Designing a nanobody against a Weissella copper-binding protein

The target is a copper-binding protein from Weissella.

Target sequence: MANFKVTMQLDDLSCPSCMIKIQKALTGQPGLSKLNVLFNASKIKLVLDDTANNIENIQNILNHLGYPVQKVTVKE

Starting nanobody, numbered sequentially along the chain: QVQLQESGGGSVQPGGSLTLSCAASGYIDRIEAMGWFRQAPGKENEGVAAIIISKGRITYADSVKGRFTISRDNAKDTVYLRMNSLKPEDTAIYYCASEIRLSEDEDYKWYWGQGTQVTVSS

The predicted pose of the binder on its target:
Amino acid sequence: MANFKVTMQLDDLSCPSCMIKIQKALTGQPGLSKLNVLFNASKIKLVLDDTANNIENIQNILNHLGYPVQKVTVKE
Amino acid sequence: QVQLQESGGGSVQPGGSLTLSCAASGYIDRIEAMGWFRQAPGKENEGVAAIIISKGRITYADSVKGRFTISRDNAKDTVYLRMNSLKPEDTAIYYCASEIRLSEDEDYKWYWGQGTQVTVSS
Repeated sequence: MANFKVTMQLDDLSCPSCMIKIQKALTGQPGLSKLNVLFNASKIKLVLDDTANNIENIQNILNHLGYPVQKVTVKE
Repeated sequence: QVQLQESGGGSVQPGGSLTLSCAASGYIDRIEAMGWFRQAPGKENEGVAAIIISKGRITYADSVKGRFTISRDNAKDTVYLRMNSLKPEDTAIYYCASEIRLSEDEDYKWYWGQGTQVTVSS
């Protein structure tokens, strides 16, 4: 079992509610912890348990909300 | 830790104006963004306006564009929200919030004030 440190780079966040919308959408997802939405840098950082969730699912959620992911960085 | 203190809330008639202020103390040299959020009864928290300090970028909710103006003083520890042409739907508790850099490794955290009530009614 491994927990991965994930950073997702988004397009520049252009609305003040973007942080809240992203936070709300991801908080209920299994396998995600230490979720941090960086408004100034337009990044999302989290810890992923890959037995309970996966990067593709997270990206799909963000894409459907209108926050396309430009780059994903993963560290163990 | 940072502390945020809002002031300037109150009651006004539709079409009126108010200016909110938010004074920050502690960690002020680590402030990366400051902004205003609001929550009306029975509604979700909504971002109203924000300043990204390093870029000087200002953003507004569509519902307040052209009516509200966010600004910051030269001391970089106080942010203001000037609210013009107020409508009943602007009635809410308004919160000041600040994004604070905790380390150089992109470890940031949002801190929130206690809130100040704005009521717009006849």

All structures and binding effects here are computed rather than measured, and could be mistaken.

The first variant replaces I with T at position 58, in the binder's CDR2 loop, and is predicted to be neutral for binding. Neither side chain keeps steady contact with the target, which probably explains why the added polarity matters so little. The starting sequence remains the best design so far.

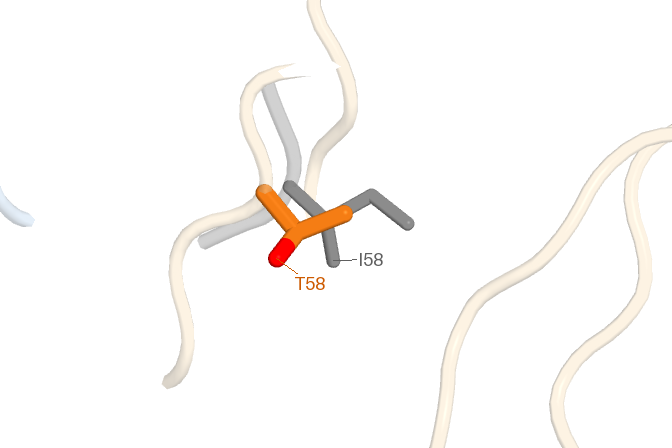
I to T at position 58, with no target residue near enough to draw; close-ups show old side chains in gray, new ones in orange and target residues in blue. Dashes in these pictures mark polar contacts in a single prediction; the text follows the consensus of the predictions, so the two can differ.

Once Y to L at position 108 in CDR3 is introduced, the nanobody is predicted to bind more weakly. The tyrosine lies against the target's L38 and N40 while its backbone hydrogen-bonds to the target's N36. With leucine, no reliable bound arrangement emerges. A branched, wholly nonpolar side chain may fit this partly polar patch poorly, so Y108 stays.

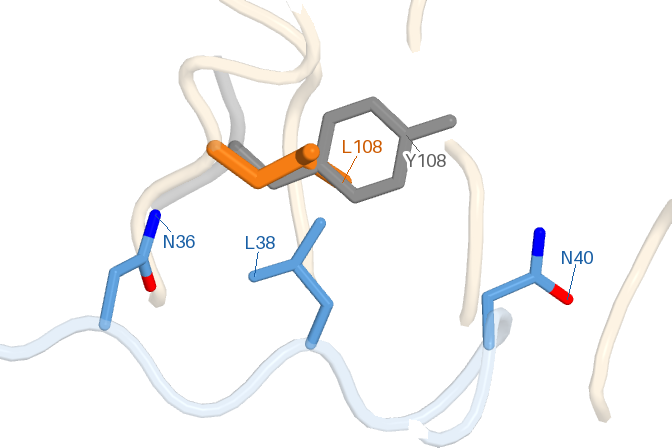
Y to L at position 108, beside target N36, L38 and N40.

The next variant combines I to L at position 52 in CDR2 with Y to Q at position 108, and its predicted binding is on par with the best design so far. Leucine covers the target's F39 and N40 as isoleucine does. Glutamine keeps the backbone bond to the target's N36 and the contact with L38, but no longer lies against N40. New contacts elsewhere, including a salt bridge from binder K55 to target D12, may compensate. Neither replacement is kept.

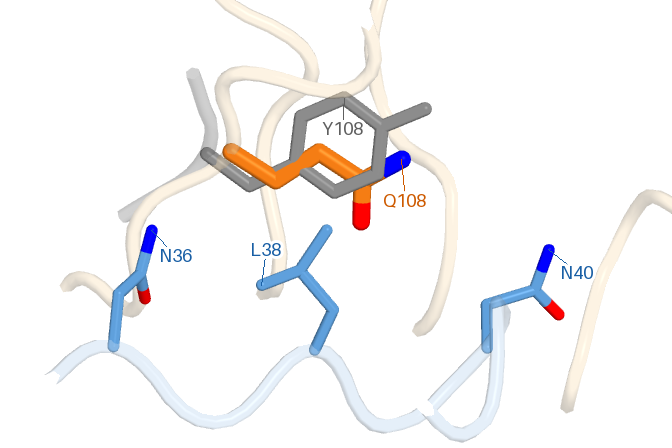
Y to Q at position 108, with target N36, L38 and N40.

Against the best design so far, A to S at position 33 in CDR1 together with T to I at position 59 in CDR2 is predicted to win on binding. Serine grazes the target's F39 and N40, where alanine grazes only F39. Isoleucine keeps threonine's contacts with the target's S14 and P16 and adds C15, plausibly because its larger nonpolar surface suits the cysteine and proline. Binder K55 also pairs with target D12. The credit cannot be divided, and both replacements are carried forward.

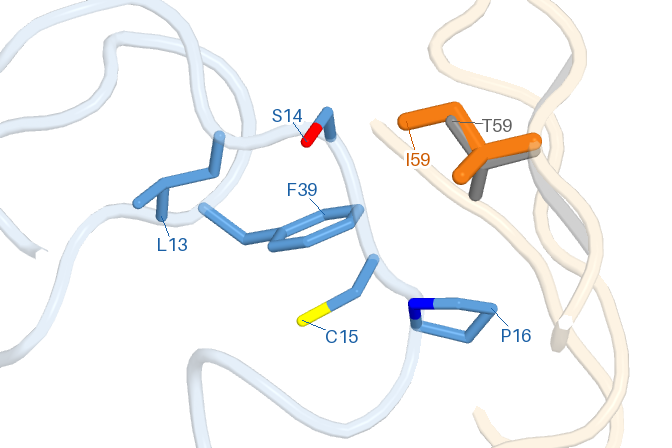
T to I at position 59, among target L13, S14, C15, P16 and F39.

The variant with D to R at position 107 in CDR3 shows no clear change in computed affinity. Although the charge is reversed, both residues only brush the target's uncharged N36. Binder I59 gains contact with target F39, and binder W112 with target M19, without evident benefit. The aspartate stays.

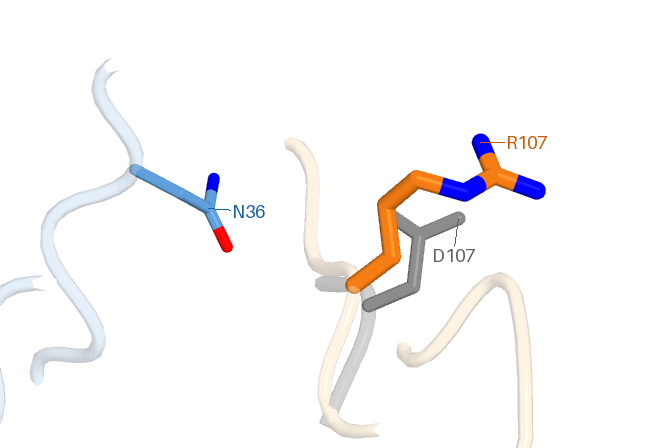
D to R at position 107, near target N36.

The predicted effect of E to A at position 32 in CDR1 is favorable. Alanine still rests against the target's N40 but gives up glutamate's hydrogen bond to it, and the binder's E99 forms a new one to N40 instead. Removing a second acid from this area may let E99 settle better, so losing a hydrogen bond need not be a net cost. A32 joins the best design so far.

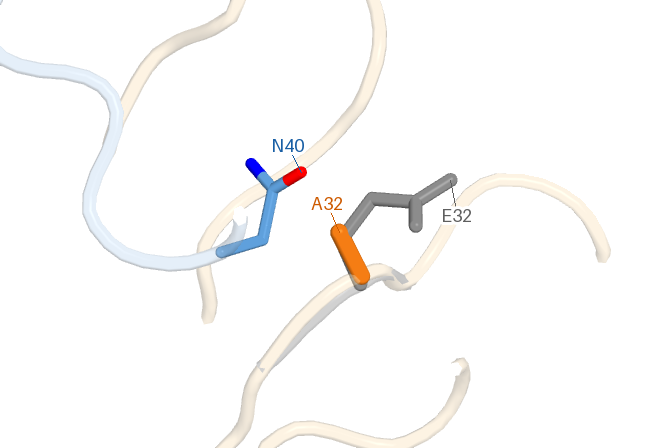
E to A at position 32, next to target N40.

Applied to this binder, E to M at position 99 in CDR3 is predicted to be highly detrimental. The glutamate lies against the target's F39 and N40, hydrogen-bonds to their backbone and makes a further bond to N40. Methionine has similar reach but lacks the carboxylate oxygens, and its complex cannot be modelled with confidence. This suggests that E99 is a polar anchor, and it is retained.

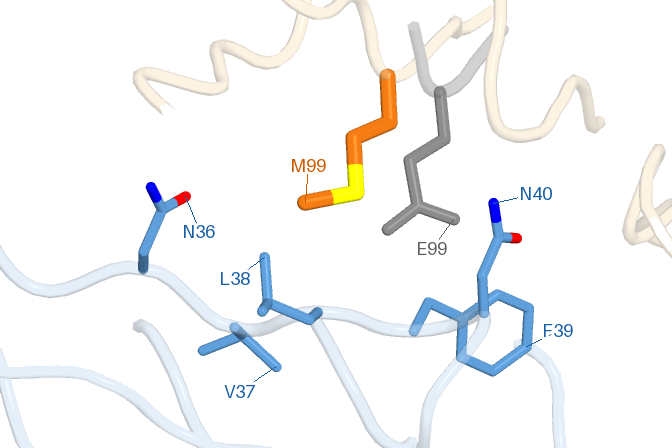
E to M at position 99, facing the target stretch from N36 to N40.

With K to F at position 55 in CDR2 and E to I at position 106 in CDR3, the nanobody becomes a weaker binder in the prediction. The lysine pairs with the target's D12 and bonds to the backbone of its N40, whereas phenylalanine makes no lasting contact. The glutamate touches the target's L38, pairs with K43 and makes a backbone bond to K45, whereas isoleucine only skims L38 and K45. Either loss of a complementary charge could be responsible, and both replacements are dropped.

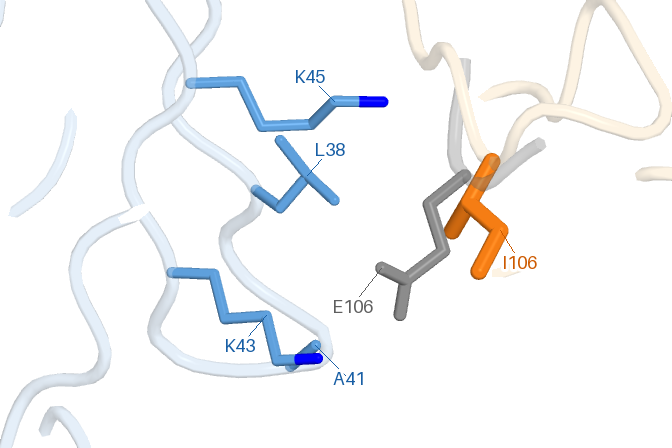
E to I at position 106, with target L38, A41, K43 and K45.

A variant carrying E to L at position 99 and Y to T at position 108 is expected to bind far more loosely than the best design so far. The original pair grips the target's N36, L38, F39 and N40, but the variant has no dependable placement on the target. Leucine, like methionine, cannot supply glutamate's hydrogen bonds. That may be enough to explain the result, leaving threonine's role unknown. Neither is kept.

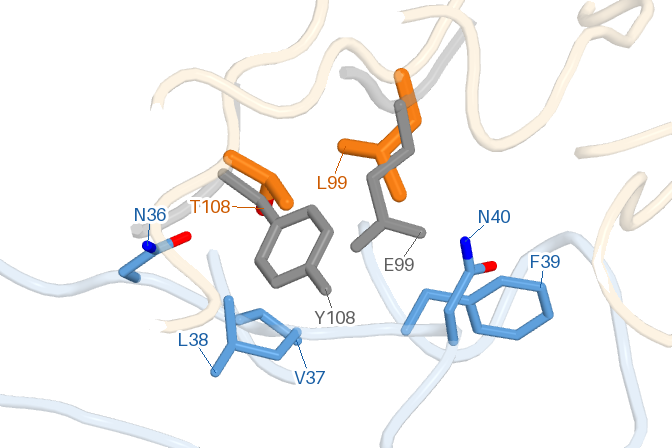
E to L at position 99 and Y to T at position 108, along target residues N36 to N40.

Next, I to N at position 59 with Y to Q at position 108 is predicted to lose heavily on binding. Asparagine hydrogen-bonds to the backbone of the target's S14 but lets go of C15 and P16. Glutamine trades packing against the target's N40 for a hydrogen bond. Binder A50 also leaves target F39, and binder E99 loses a bond to target N40. Since Q108 appears in an earlier tie, suspicion falls more on asparagine, though it is not tested alone. Both are discarded.

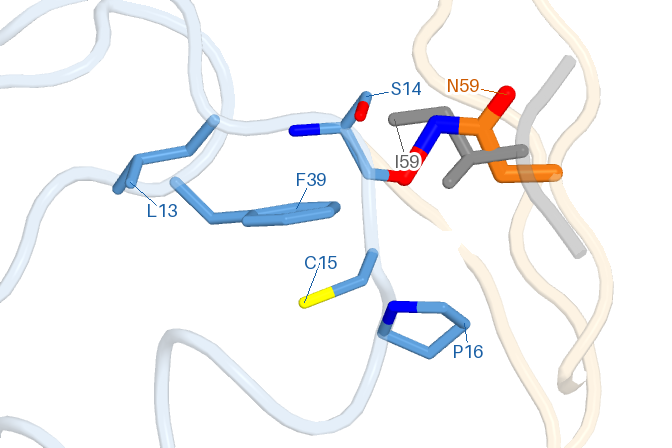
I to N at position 59, beside target S14, C15, P16 and F39.

The variant with S to G at position 33 shows a large loss in computed affinity. Serine only grazes the target's F39 and N40, and glycine has no steady contact. The changes spread, however: binder A50 leaves target F39, and binder K55 and E99 each lose a hydrogen bond to target N40. Glycine's flexibility and missing side chain may leave these neighbors unsupported, so S33 stays.

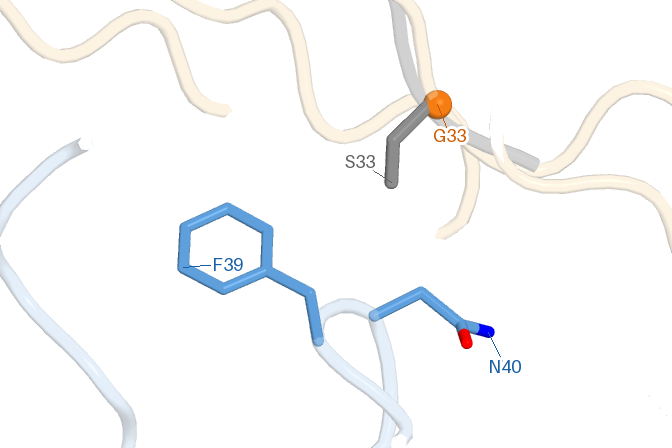
S to G at position 33, near target F39 and N40.

The predicted effect of I to T at position 59 with E to N at position 99 is strongly unfavorable. No trustworthy complex emerges to compare with isoleucine's packing on target S14 to P16 or glutamate's bonds to target F39 and N40. The starting design accommodates T59, so position 99 is the likelier cause. Asparagine is polar, but may be too short or need the missing charge. Neither replacement is adopted.

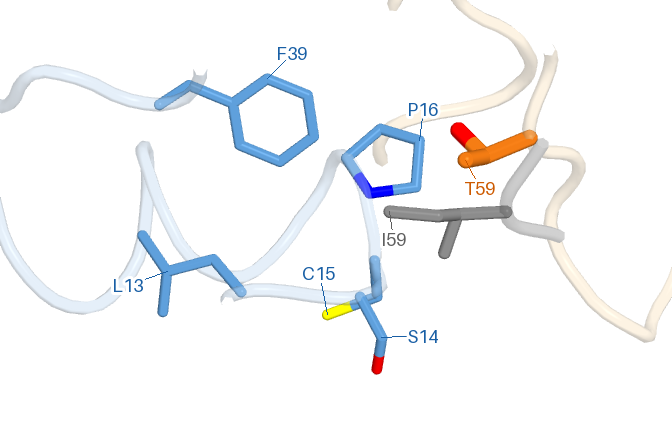
I to T at position 59, with target L13 to P16 and F39.

Applied together, I to V at position 100 in CDR3 and D to R at position 107 are predicted to benefit binding. Position 100 has no steady target contact before or after, and position 107 still only brushes target N36. Elsewhere, binder R57 settles against target D12, binder I59 reaches target F39, and binder E106 forms a salt bridge with target K45. The loop may shift subtly, but arginine alone is neutral earlier, and the direct contacts do not explain the gain. Both replacements are carried forward.

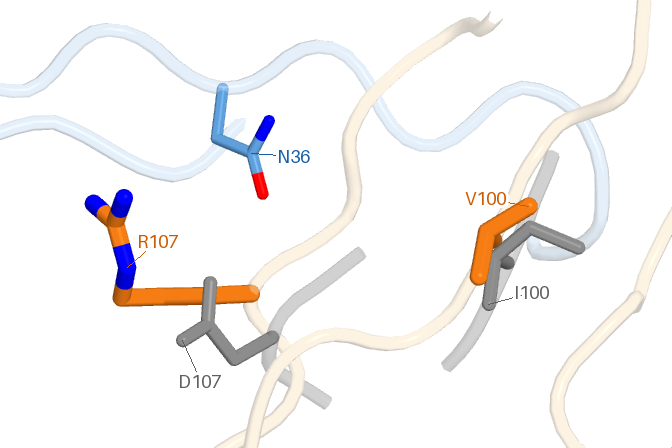
D to R at position 107 and I to V at position 100, with target N36.

Once A to E at position 32 and R to D at position 107 are introduced, the nanobody is predicted to bind much more weakly. Position 32 still touches target N40, and position 107 still skims target N36. However, binder R57 loses its packing on target D12, and binder E99 loses the bond to target N40 that it gained with A32. This fits the idea that E32 interferes with E99, although the aspartate may contribute. A32 and R107 stay.

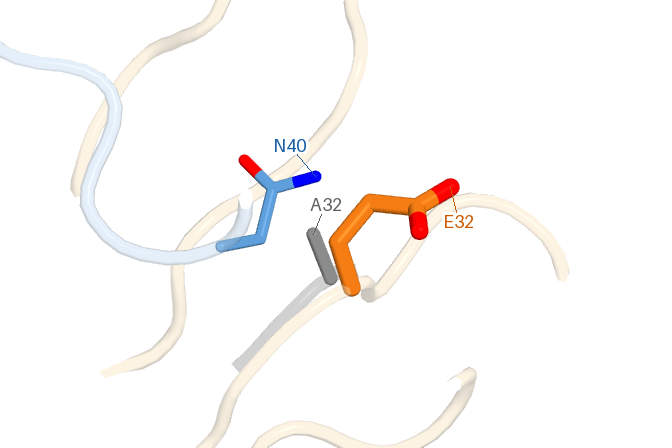
A to E at position 32, beside target N40.

The variant with E to D at position 104 in CDR3 is expected to be about level with the best design so far. The charge is preserved and neither acid holds a contact with the target, so the shorter reach probably costs nothing. E104 remains.

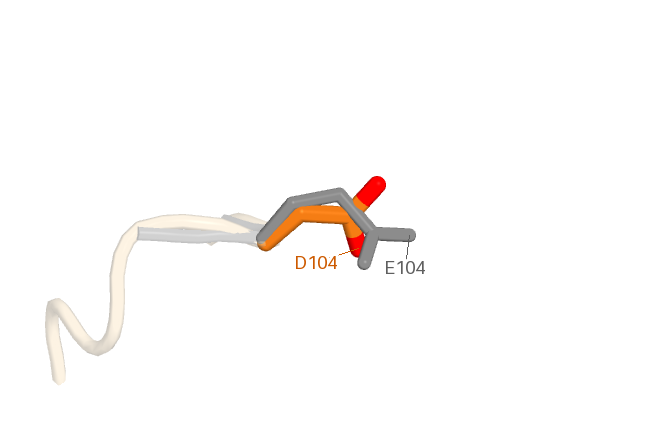
E to D at position 104, with no target residue close enough to show.

Against the best design so far, I to F at position 59 with Y to F at position 108 is predicted to lose by a wide margin. F59 keeps the target's S14, P16 and F39 but loses C15. Nearby, binder R57 exchanges its packing on target D12 and its bond to the backbone of target L13 for a salt bridge with D12. F108 keeps tyrosine's contacts. A ring may be too bulky at 59, though the missing hydroxyl at 108 could also matter. Both are set aside.

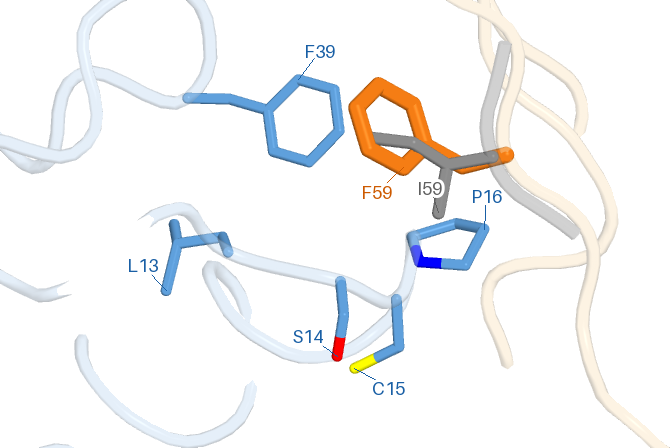
I to F at position 59, among target S14, C15, P16 and F39.

Tested alone, Y to W at position 108 gives a large drop in computed affinity. Tryptophan keeps the backbone bond to the target's N36 and still covers L38 and N40. But binder E106 loses its contact with target L38 and its salt bridge to target K43, suggesting that the larger ring displaces its neighbor. Y108 is kept.

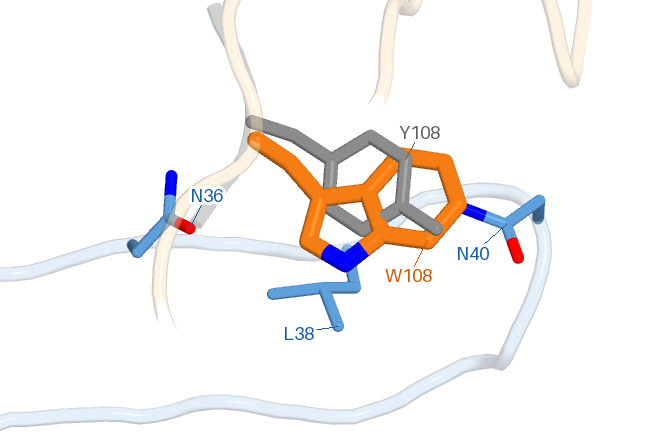
Y to W at position 108, with target N36, L38 and N40.

The predicted effect of I to T at position 59 with E to D at position 106 is roughly neutral. Threonine, branched like isoleucine, holds the target's S14, C15 and P16 but not F39. The shorter aspartate loses the salt bridges to the target's K43 and K45, while binder R107 gains contact with target K34. The bridges thus seem dispensable here, perhaps because a negative charge remains near the lysines. Neither replacement is taken up.

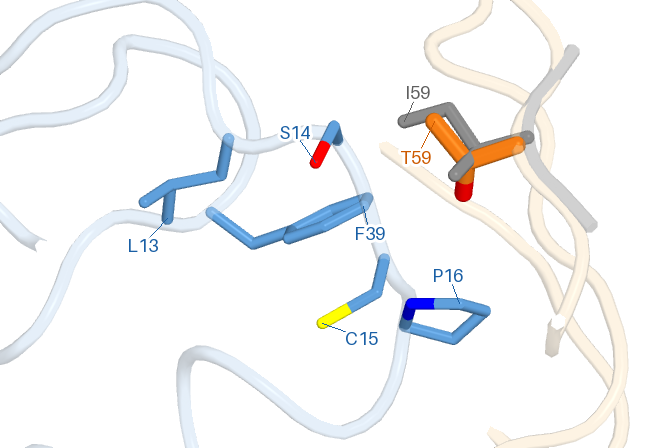
I to T at position 59, next to target L13 to P16 and F39.

Applied to this binder, L to I at position 102 in CDR3 is predicted to be beneficial. Neither residue steadily touches the target, while binder E106 exchanges packing on target K45 for a backbone hydrogen bond to it. Isoleucine may favor a better loop shape, but the contacts offer no firm explanation. The replacement is kept.

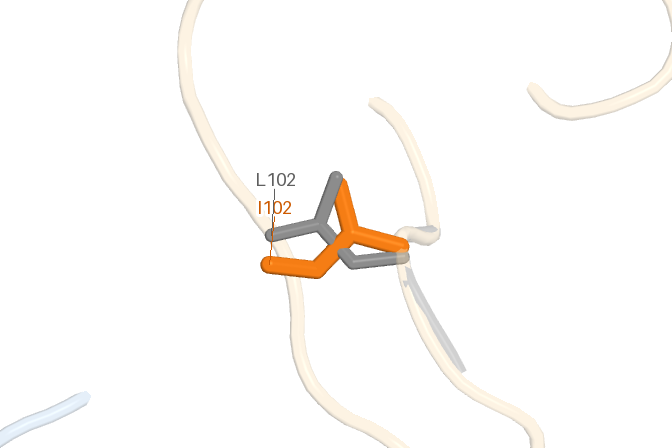
L to I at position 102, with no target residue within drawing range.

This variant is the best overall and is predicted to bind far better than the start, with a confidently modelled interface. It carries A32, S33, I59, V100, I102 and R107.

Final sequence: QVQLQESGGGSVQPGGSLTLSCAASGYIDRIASMGWFRQAPGKENEGVAAIIISKGRIIYADSVKGRFTISRDNAKDTVYLRMNSLKPEDTAIYYCASEVRISEDERYKWYWGQGTQVTVSS

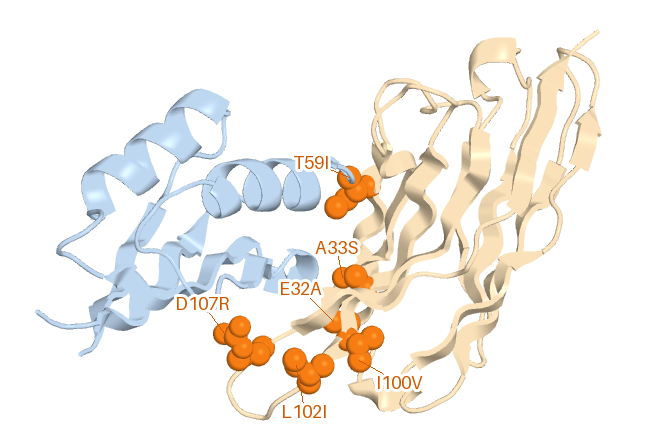
The whole final complex, with the target in pale blue, the binder in pale orange and side chains that differ from the start as orange spheres.

The predictions favor a binder built around the target's F39 and N40. Glutamate at binder position 99 supplies the central hydrogen bonds, and every variant lacking it fares far worse. Around it, they favor alanine over a second acid at 32, serine over glycine at 33, and aliphatic packing at 50 and 52.

Over the target's S14 to P16, they favor a compact, branched side chain at binder position 59, isoleucine or possibly threonine; variants with asparagine or phenylalanine do poorly. Along the target's N36 and L38, tyrosine is preferred at binder position 108, where glutamine is tolerated in one pairing but leucine and tryptophan are best avoided. Toward the edges, the predictions favor keeping binder K55 and R57 near target D12 and an acid at binder position 106 near target K43 and K45, rather than making 55 and 106 both nonpolar.

Binder F37, W110 and W112 cover the target's M19, F37 and N45 rest on its I20, and E44 pairs with its K24, though none of these is varied. Finally, the predictions favor conservative changes within CDR3, as in V100 with R107 and in I102, where side chains with little direct contact may help position those that hold the target.